# Nanobody substitutions at the ThiS interface

A lone arginine, on a strand near the C-terminus, stood out in the site on the thiamine biosynthesis protein ThiS from Bacteroidota. The rest of the site combined nonpolar strand and helix residues with a run of amide, hydroxyl and acidic side chains.

Target sequence: MEISINQQLTEIAENVSVQKLLSSLFSNPSKGIAIAINQSIIPKSQWEERILLPDDKVTLIRATQGG

Starting nanobody: QWQLVESGGGLVQAGGSLRLSCTASGFEHIILEMGWYRQTAGNEREWVALIDLFLTPRYADSVKGRFTISRDNAKNTVYLQMNSLKPEDTAVYYCTATSIDFIREDKRTYWGQGTPVTVSS

Backbone model:
Amino acid sequence: MEISINQQLTEIAENVSVQKLLSSLFSNPSKGIAIAINQSIIPKSQWEERILLPDDKVTLIRATQGG
Amino acid sequence: QWQLVESGGGLVQAGGSLRLSCTASGFEHIILEMGWYRQTAGNEREWVALIDLFLTPRYADSVKGRFTISRDNAKNTVYLQMNSLKPEDTAVYYCTATSIDFIREDKRTYWGQGTPVTVSS
């Protein structure tokens, strides 16, 4: 299925959680990564439960350390 | 089929400026990082500048303060503004892109064909 990540279109498997997606991209995503889907922030407590859907617009945000 | 298309190289006098660009197309996977390496004859390729998905740049010490890297995620394009050029900057400059295959969980780095830059004294 197709989604976008930071304006880049990409193919992913079905039934991929936010947690699985972030773990594929980063070795320690809970440190300094925030994620929004369709302009709604997904709290870290929901990352394992939120399954990506076709055409989801994902925005990855890095929290800066001191600016 | 993927492509990295480089442009902007050429001949310039010392102290001059050039701007390189590189556009990625045909990638089926997200591009995490883009940037530039360079190679002089008889030497290994050396890192010049890299910029990540969040637009955070990193530079080799030899180019800090003279070169500026930028990236447009929507256009999958990376730019290298090269100012205050020196004869030792003469090299073939290679665009790079690092992408990830989510199914294989594998990162791969792709290379352009290279664009020659010559800085005359």
């Amino acid at each position: 299925m197709e989604i976008s990540i930071n304006q880049q279109l990409t193919e992913i498997a079905e039934n991929v959680s936010v947690q699985k997606l972030l773990s594929s991209l980063f070795s320690n995503p809970s440190k300094g990564i925030a994620i929004a889907i369709n302009q709604s922030i997904i709290p870290k407590s929901q990352w394992e439960e939120r399954i990506l859907l076709p055409d989801d617009k994902v925005t990855l945000i890095r929290a800066t350390q001191g600016g | 089929q993927w492509q990295l298309v480089e442009s902007g190289g050429g001949l310039v006098q010392a102290g001059g400026s050039l701007r390189l660009s590189c556009t990625a197309s045909g990638f089926e996977h997200i591009i995490l990082e883009m940037g530039w390496y360079r190679q002089t004859a008889g030497n290994e390729r050396e890192w010049v500048a890299l910029i990540d998905l969040f637009l955070t740049p990193r530079y080799a010490d030899s180019v800090k303060g003279r070169f500026t890297i930028s990236r447009d995620n929507a256009k999958n394009t990376v730019y290298l503004q090269m100012n205050s050029l020196k004869p030792e900057d003469t090299a073939v400059y290679y665009c790079t892109a690092t992408s990830i295959d989510f199914i294989r969980e594998d990162k791969r780095t792709y290379w352009g064909q290279g664009t020659p830059v010559t800085v005359s004294s």

That arginine, target R62, initially formed a salt bridge with binder D52 in CDR2, while CDR1 lay against target I5 and Q8 and CDR3 reached the helix. Every structure and outcome here reflected a prediction model's view of the interface rather than a laboratory measurement. Each variant was built on, and compared with, the baseline, meaning the best design up to that point.

## 1. I100M

Binder I100, in CDR3, rested against target S24. The model indicated greatly improved binding for I100M, which became the baseline. Methionine reached target L25 as well, and binder I30 gained a backbone hydrogen bond to target T10. The longer, unbranched chain probably fitted the nonpolar helix surface better.

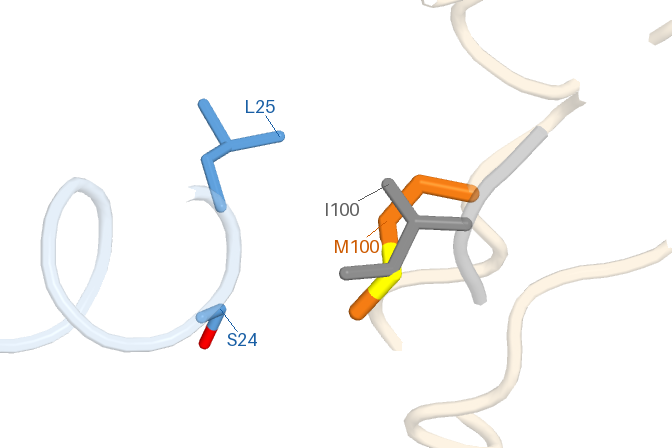
I100M beside target S24 and L25, with the old side chain gray, the new one orange and target residues blue. Each close-up shows one of several predicted models, with close polar atoms joined by dashes; only those that persist from model to model count as bonds in the text.

## 2. F54Y

Binder F54, in CDR2, contacted target F26, I33, L60, I61 and R62. In the F54Y variant, predicted recognition was poorer, so phenylalanine stayed. Tyrosine touched the same residues, leaving the loss unexplained by contacts; its hydroxyl may have been costly to bury in this largely nonpolar patch.

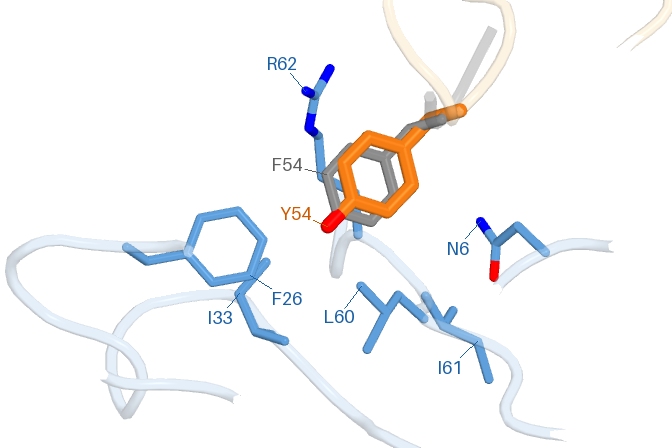
F54Y among target F26, I33, L60, I61 and R62.

## 3. L53F and F102Y

Binder L53, in CDR2, lay against target N6 and L60, while F102, in CDR3, spanned target I5, T10, I12, L21, S24 and L25. The model said these substitutions greatly weakened the interface, and neither was kept. It could not place the binder reliably, so crowding at 53 and a buried hydroxyl at 102 remained guesses.

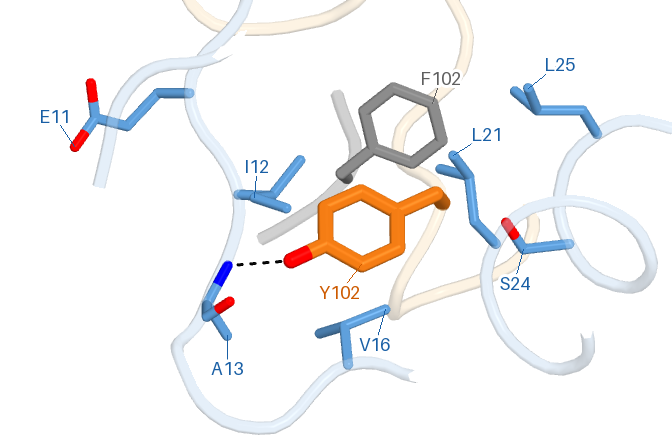
F102Y with target I12, L21, S24 and L25.

## 4. E28T and F102L

Binder E28, in CDR1, only grazed target T10 and E11; binder F102 bridged the target's strands and helix. Against the baseline, the pair was predicted to bind better and was carried forward. T28 made a backbone-to-backbone hydrogen bond with target E11, and L102 retained target I12, L21 and L25. Binder I103 gained contact with target E11, though binder I30 and L32 lost some contacts. Removing a negative charge near target E11 may have helped, but neither substitution was tested alone.

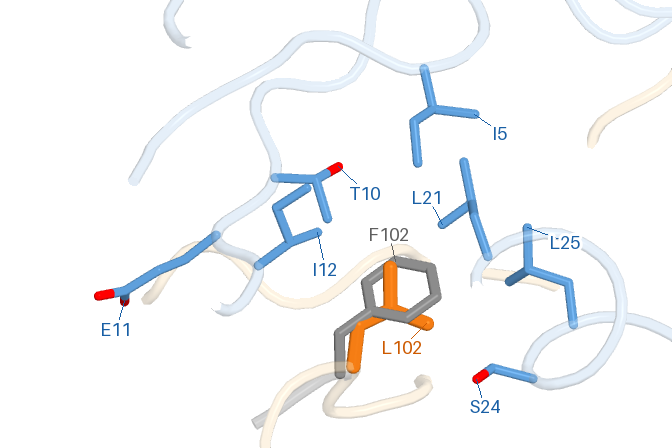
F102L among target I5, T10, I12, L21, S24 and L25.

## 5. L32V and L53F

Binder L32 brushed target L25, and binder L53 now made only light contact with target N6, Q8 and L60. The computed consequence was much weaker binding, and the baseline stood. V32 remained peripheral, while F53 pressed against target N6, F26 and L60. Hydrogen bonds from binder T28 to target E11 and from framework N73 to target N6 disappeared, suggesting that the ring may have displaced the binder.

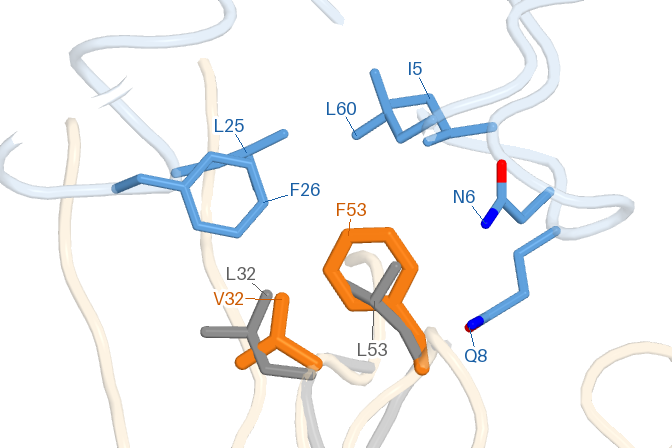
L53F and L32V near target N6, Q8, L25, F26 and L60.

## 6. I103K

Binder I103, in CDR3, sat on target E11 and I12. I103K was expected to leave binding about as it was and was not adopted. Lysine formed a salt bridge with target E11 and touched I12 and A13. The cost of taking water from the charges perhaps offset their attraction.

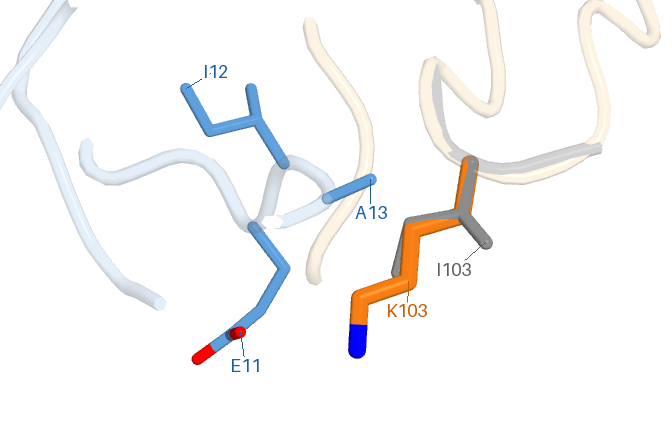
I103K beside target E11, I12 and A13.

## 7. T28K, I30L and S99A

Binder T28 bonded to the backbone of target E11, binder I30 touched target I5 and L25, and binder S99 had no stable contact. The model indicated improved binding, and all three substitutions entered the baseline. K28 kept the backbone bond, packed against target E2 and T10, and formed a salt bridge with E2. L30 added target Q8, binder M100 renewed its contact with target L25, and A99 stayed unengaged. A closer CDR1 fit was plausible, although the credit could not be divided.

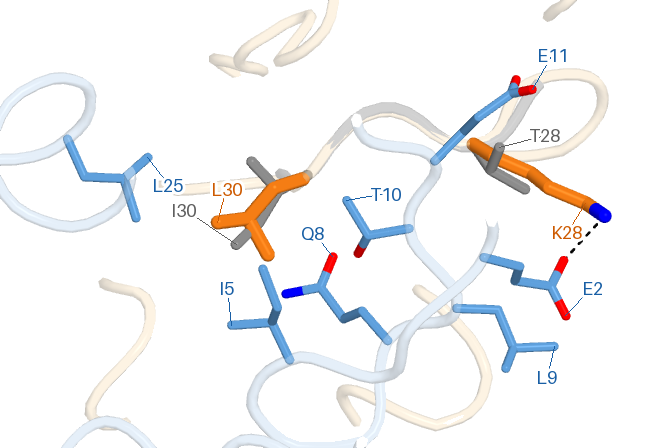
I30L and T28K with target E2, I5, Q8, T10, E11 and L25.

## 8. K28H, L30F and I103H

Binder K28 engaged target E2, T10 and E11; L30 met target I5, Q8 and L25; and I103 covered target E11 and I12. In this variant, modelled recognition was poorer, and it was set aside. H28 merely skimmed target E11, F30 added target T10, and H103 shifted to target I12 and A13. Losing the backbone bond at 28 was one possible cause.

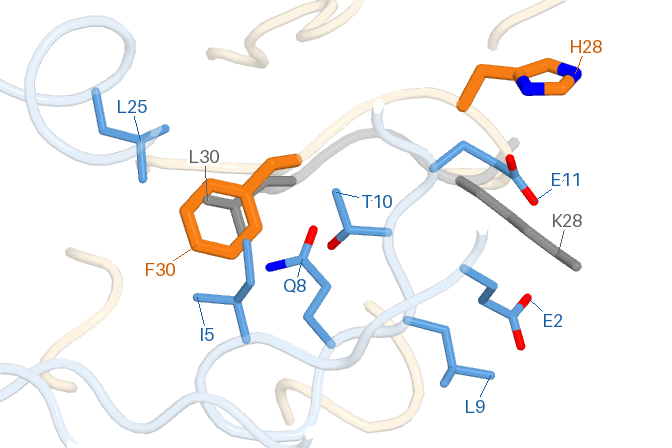
L30F and K28H with target E2, I5, Q8, T10, E11 and L25.

## 9. L30V and L102Y

Binder L30 touched target I5, Q8 and L25, and binder L102 sat among target I12, L21 and L25. According to the model, the substitutions weakened the interface, so both leucines stayed. V30 lost target Q8, Y102 packed only against target S24, and binder K28 left target E2 and T10. The tyrosine hydroxyl probably suited the nonpolar patch poorly, though valine may have contributed.

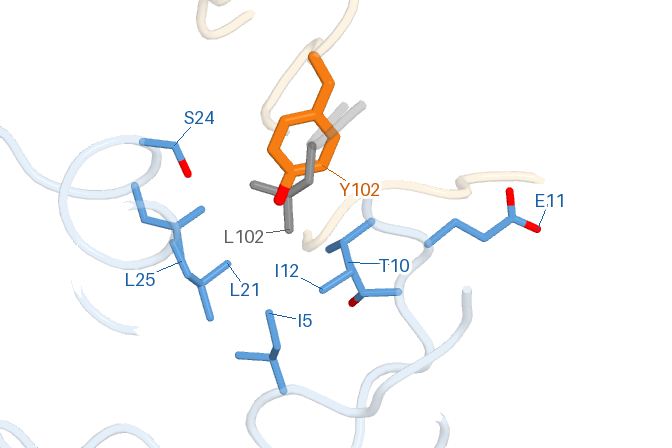
L102Y near target I12, L21, S24 and L25.

## 10. I31R and L102F

Binder I31 hydrogen-bonded through its backbone to target Q8, while L102 covered target I12, L21 and L25. Compared with the baseline, the variant was computed to be roughly equivalent and was not retained. R31 added packing and hydrogen bonding with target Q8, and F102 extended to target I5, T10 and S24. Other contacts appeared, but binder K28 lost its packing. A broader footprint apparently offered no net advantage.

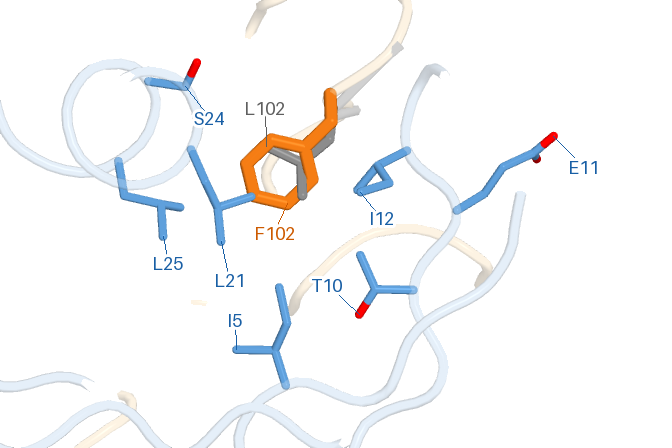
L102F among target I5, T10, I12, L21, S24 and L25.

## 11. K28Q, L53Y and M100W

Binder K28 contacted target E2, T10 and E11, L53 touched target N6, and M100 lay on target L25. The predicted consequence was greatly weakened binding, and the variant was dropped. No dependable arrangement emerged from which to read contacts. Either large aromatic might have crowded the interface.

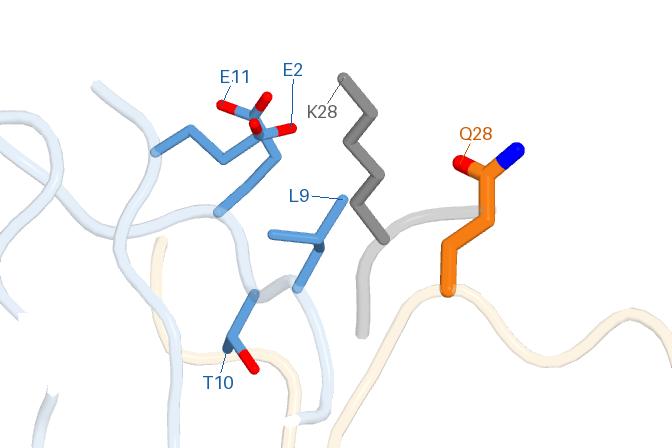
K28Q with target E2, L9, T10 and E11.

## 12. F54L and L102F

Binder F54 rested on target F26, L60, I61 and R62, and L102 on target I12, L21 and L25. The pair was expected to weaken binding and was not kept. L54 held only target L60 and R62, F102 added target I5 and T10, and binder K28 lost target E2 and T10. Since F102 had been tolerated in variant 10, reduced coverage at 54 was the likelier cause.

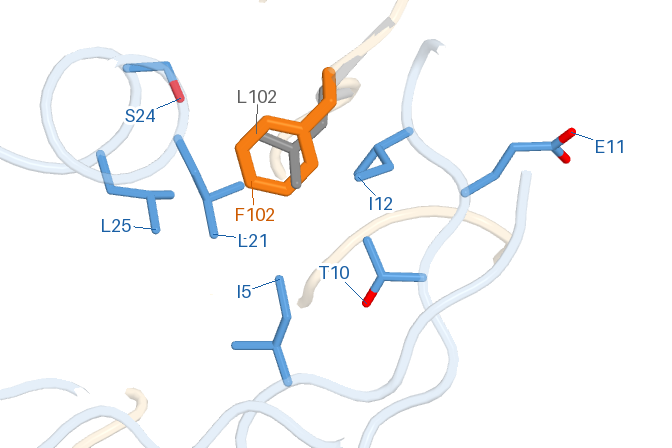
L102F beside target I5, T10, I12, L21 and L25.

## 13. L30Y and L102M

Binder L30 contacted target I5, Q8 and L25, while L102 met target I12, L21 and L25. The model indicated essentially unaltered binding, and the baseline remained. Y30 hydrogen-bonded to the backbone of target I5 and added packing and a backbone bond with target T10. M102 lost target L21, and binder K28 lost its salt bridge. Gains and losses may have balanced.

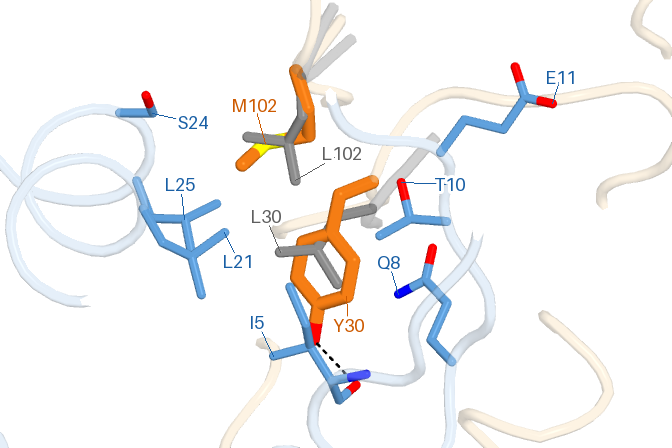
L30Y and L102M with target I5, Q8, T10, L21 and L25.

## 14. I31M

Binder I31 held target Q8 through a backbone hydrogen bond. In the I31M variant, predicted recognition was intact but no better, so isoleucine stayed. Methionine kept that bond, which presumably needed no particular side chain. Binder K28 lost target E2 and T10, suggesting that those contacts were dispensable.

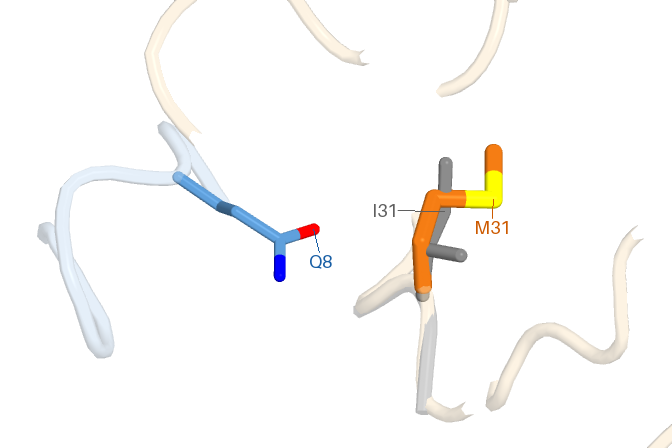
I31M beside target Q8.

## 15. L30K and I31T

Binder L30 lay on target I5, Q8 and L25, next to the backbone bond from I31 to target Q8. The model said this pair weakened the interface, and it was discarded. K30 hydrogen-bonded to target Q8 and the I5 backbone, and T31 added a bond to target Q8, but binder L53 and N73 lost contacts with target N6. The new bonds perhaps failed to repay placing a charge against target I5 and L25.

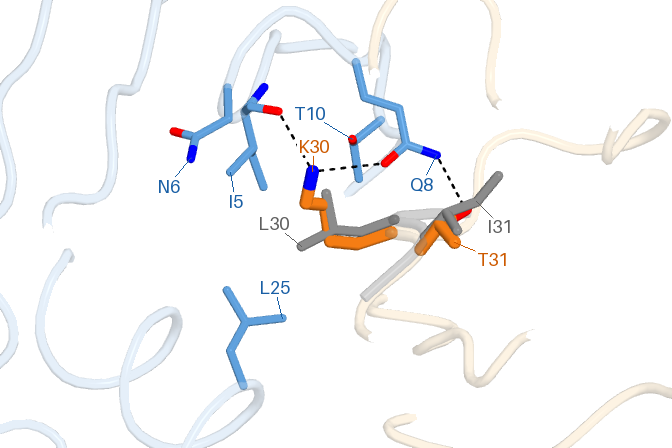
L30K and I31T near target I5, N6, Q8 and L25.

## 16. L30V, I31R and L53T

Binder L30 touched target I5, Q8 and L25, I31 bonded to target Q8, and L53 leaned on target N6. Relative to the baseline, predicted binding was worse, and nothing carried forward. V30 exchanged target Q8 for T10, R31 added contacts with target Q8, and T53 hydrogen-bonded to target N6 and Q8. With R31 tolerated earlier, shortening one or both leucines seemed the more likely cost.

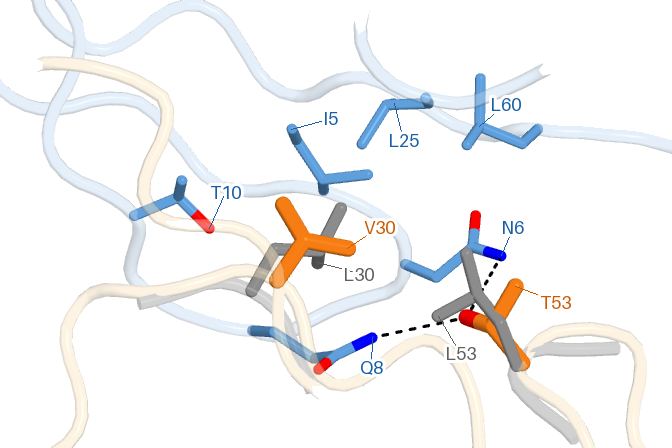
L30V and L53T with target I5, N6, Q8, T10, L25 and L60.

## 17. I31T, F54Y and L102Q

Binder I31 bonded to target Q8, F54 covered target F26 and L60 through R62, and L102 met target I12, L21 and L25. The modelled consequence was far weaker binding, leaving the baseline in place. T31 kept the backbone bond, Y54 lost target F26, and Q102 traded target L21 and L25 for a hydrogen bond to S24. Adding polarity at both nonpolar patches probably compounded the penalty seen with F54Y alone.

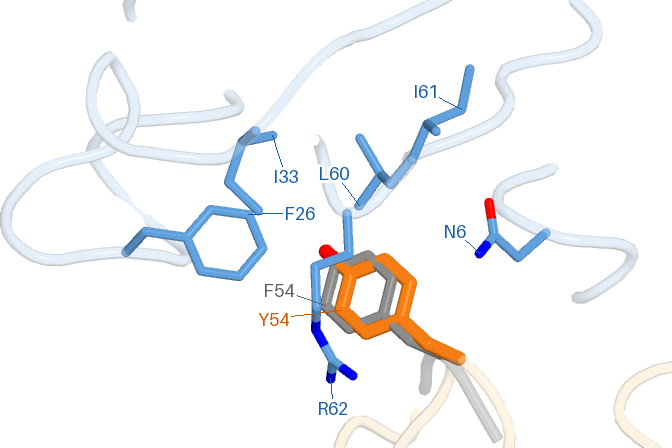
F54Y near target F26, I33, L60, I61 and R62.

## 18. K28T and K107E

Binder K28 engaged target E2, T10 and E11, whereas K107, in CDR3, had no persistent partner. These substitutions were expected to leave binding much the same and were not adopted. T28 kept only the backbone bond to target E11, E107 stayed unengaged, and binder E105 gained a hydrogen bond to target S24. The salt bridge to target E2 again appeared optional.

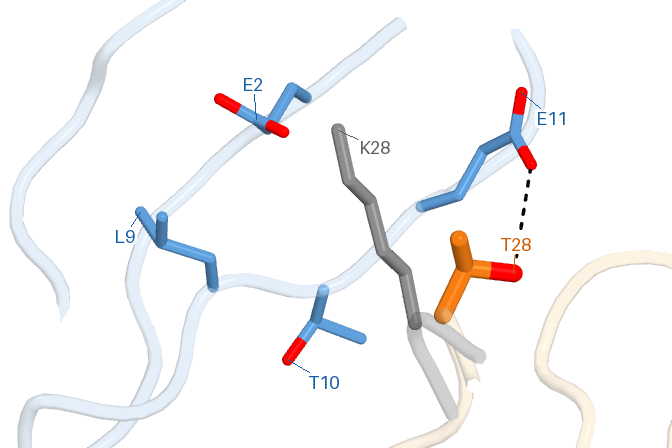
K28T with target E2, L9, T10 and E11.

## The best design and what the predictions favored

Variant 7 ranked best overall. It differed from the start by E28K, I30L, S99A, I100M and F102L, and had a confidently modelled interface with far better predicted binding.

Final nanobody: QWQLVESGGGLVQAGGSLRLSCTASGFKHLILEMGWYRQTAGNEREWVALIDLFLTPRYADSVKGRFTISRDNAKNTVYLQMNSLKPEDTAVYYCTATAMDLIREDKRTYWGQGTPVTVSS

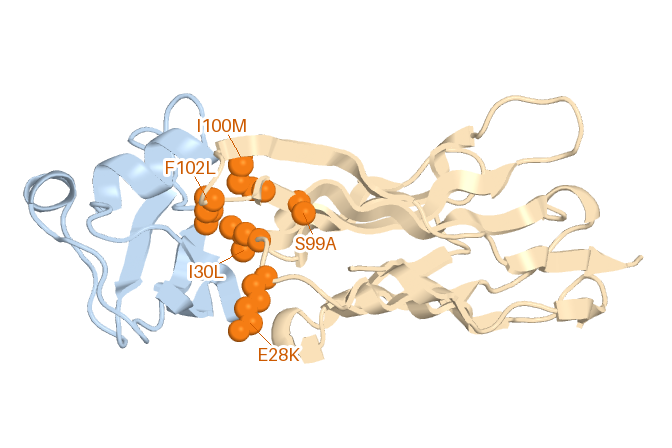
The final complex, with the target pale blue, the binder pale orange and side chains that differ from the start as orange spheres.

The predictions favored well-fitted nonpolar side chains. Single substitutions supported methionine at binder 100, against target L25, and phenylalanine at binder 54, against target F26 and L60 through R62. Combined substitutions pointed less directly to leucine at binder 30, 53 and 102, facing target I5, N6 and the I12/L21/L25 patch, respectively. Tyrosine at 30 and phenylalanine or methionine at 102 appeared tolerable.

Around this core, the favored design kept backbone hydrogen bonds from binder 28 to target E11 and from binder 31 to target Q8, with latitude in both side chains. Framework N73 bonded to the backbone of target N6, and binder D52 and E105 formed salt bridges with target R62 and K20, although these binder positions were never varied.

The predictions disfavored tyrosine at binder 54 and, always alongside other substitutions, aromatics at 53, leucine at 54, valine or lysine at 30, and tyrosine or glutamine at 102. Extra hydrogen bonds and salt bridges did not reliably improve predicted binding, so the model's preference was to preserve the nonpolar fit and backbone bonds first.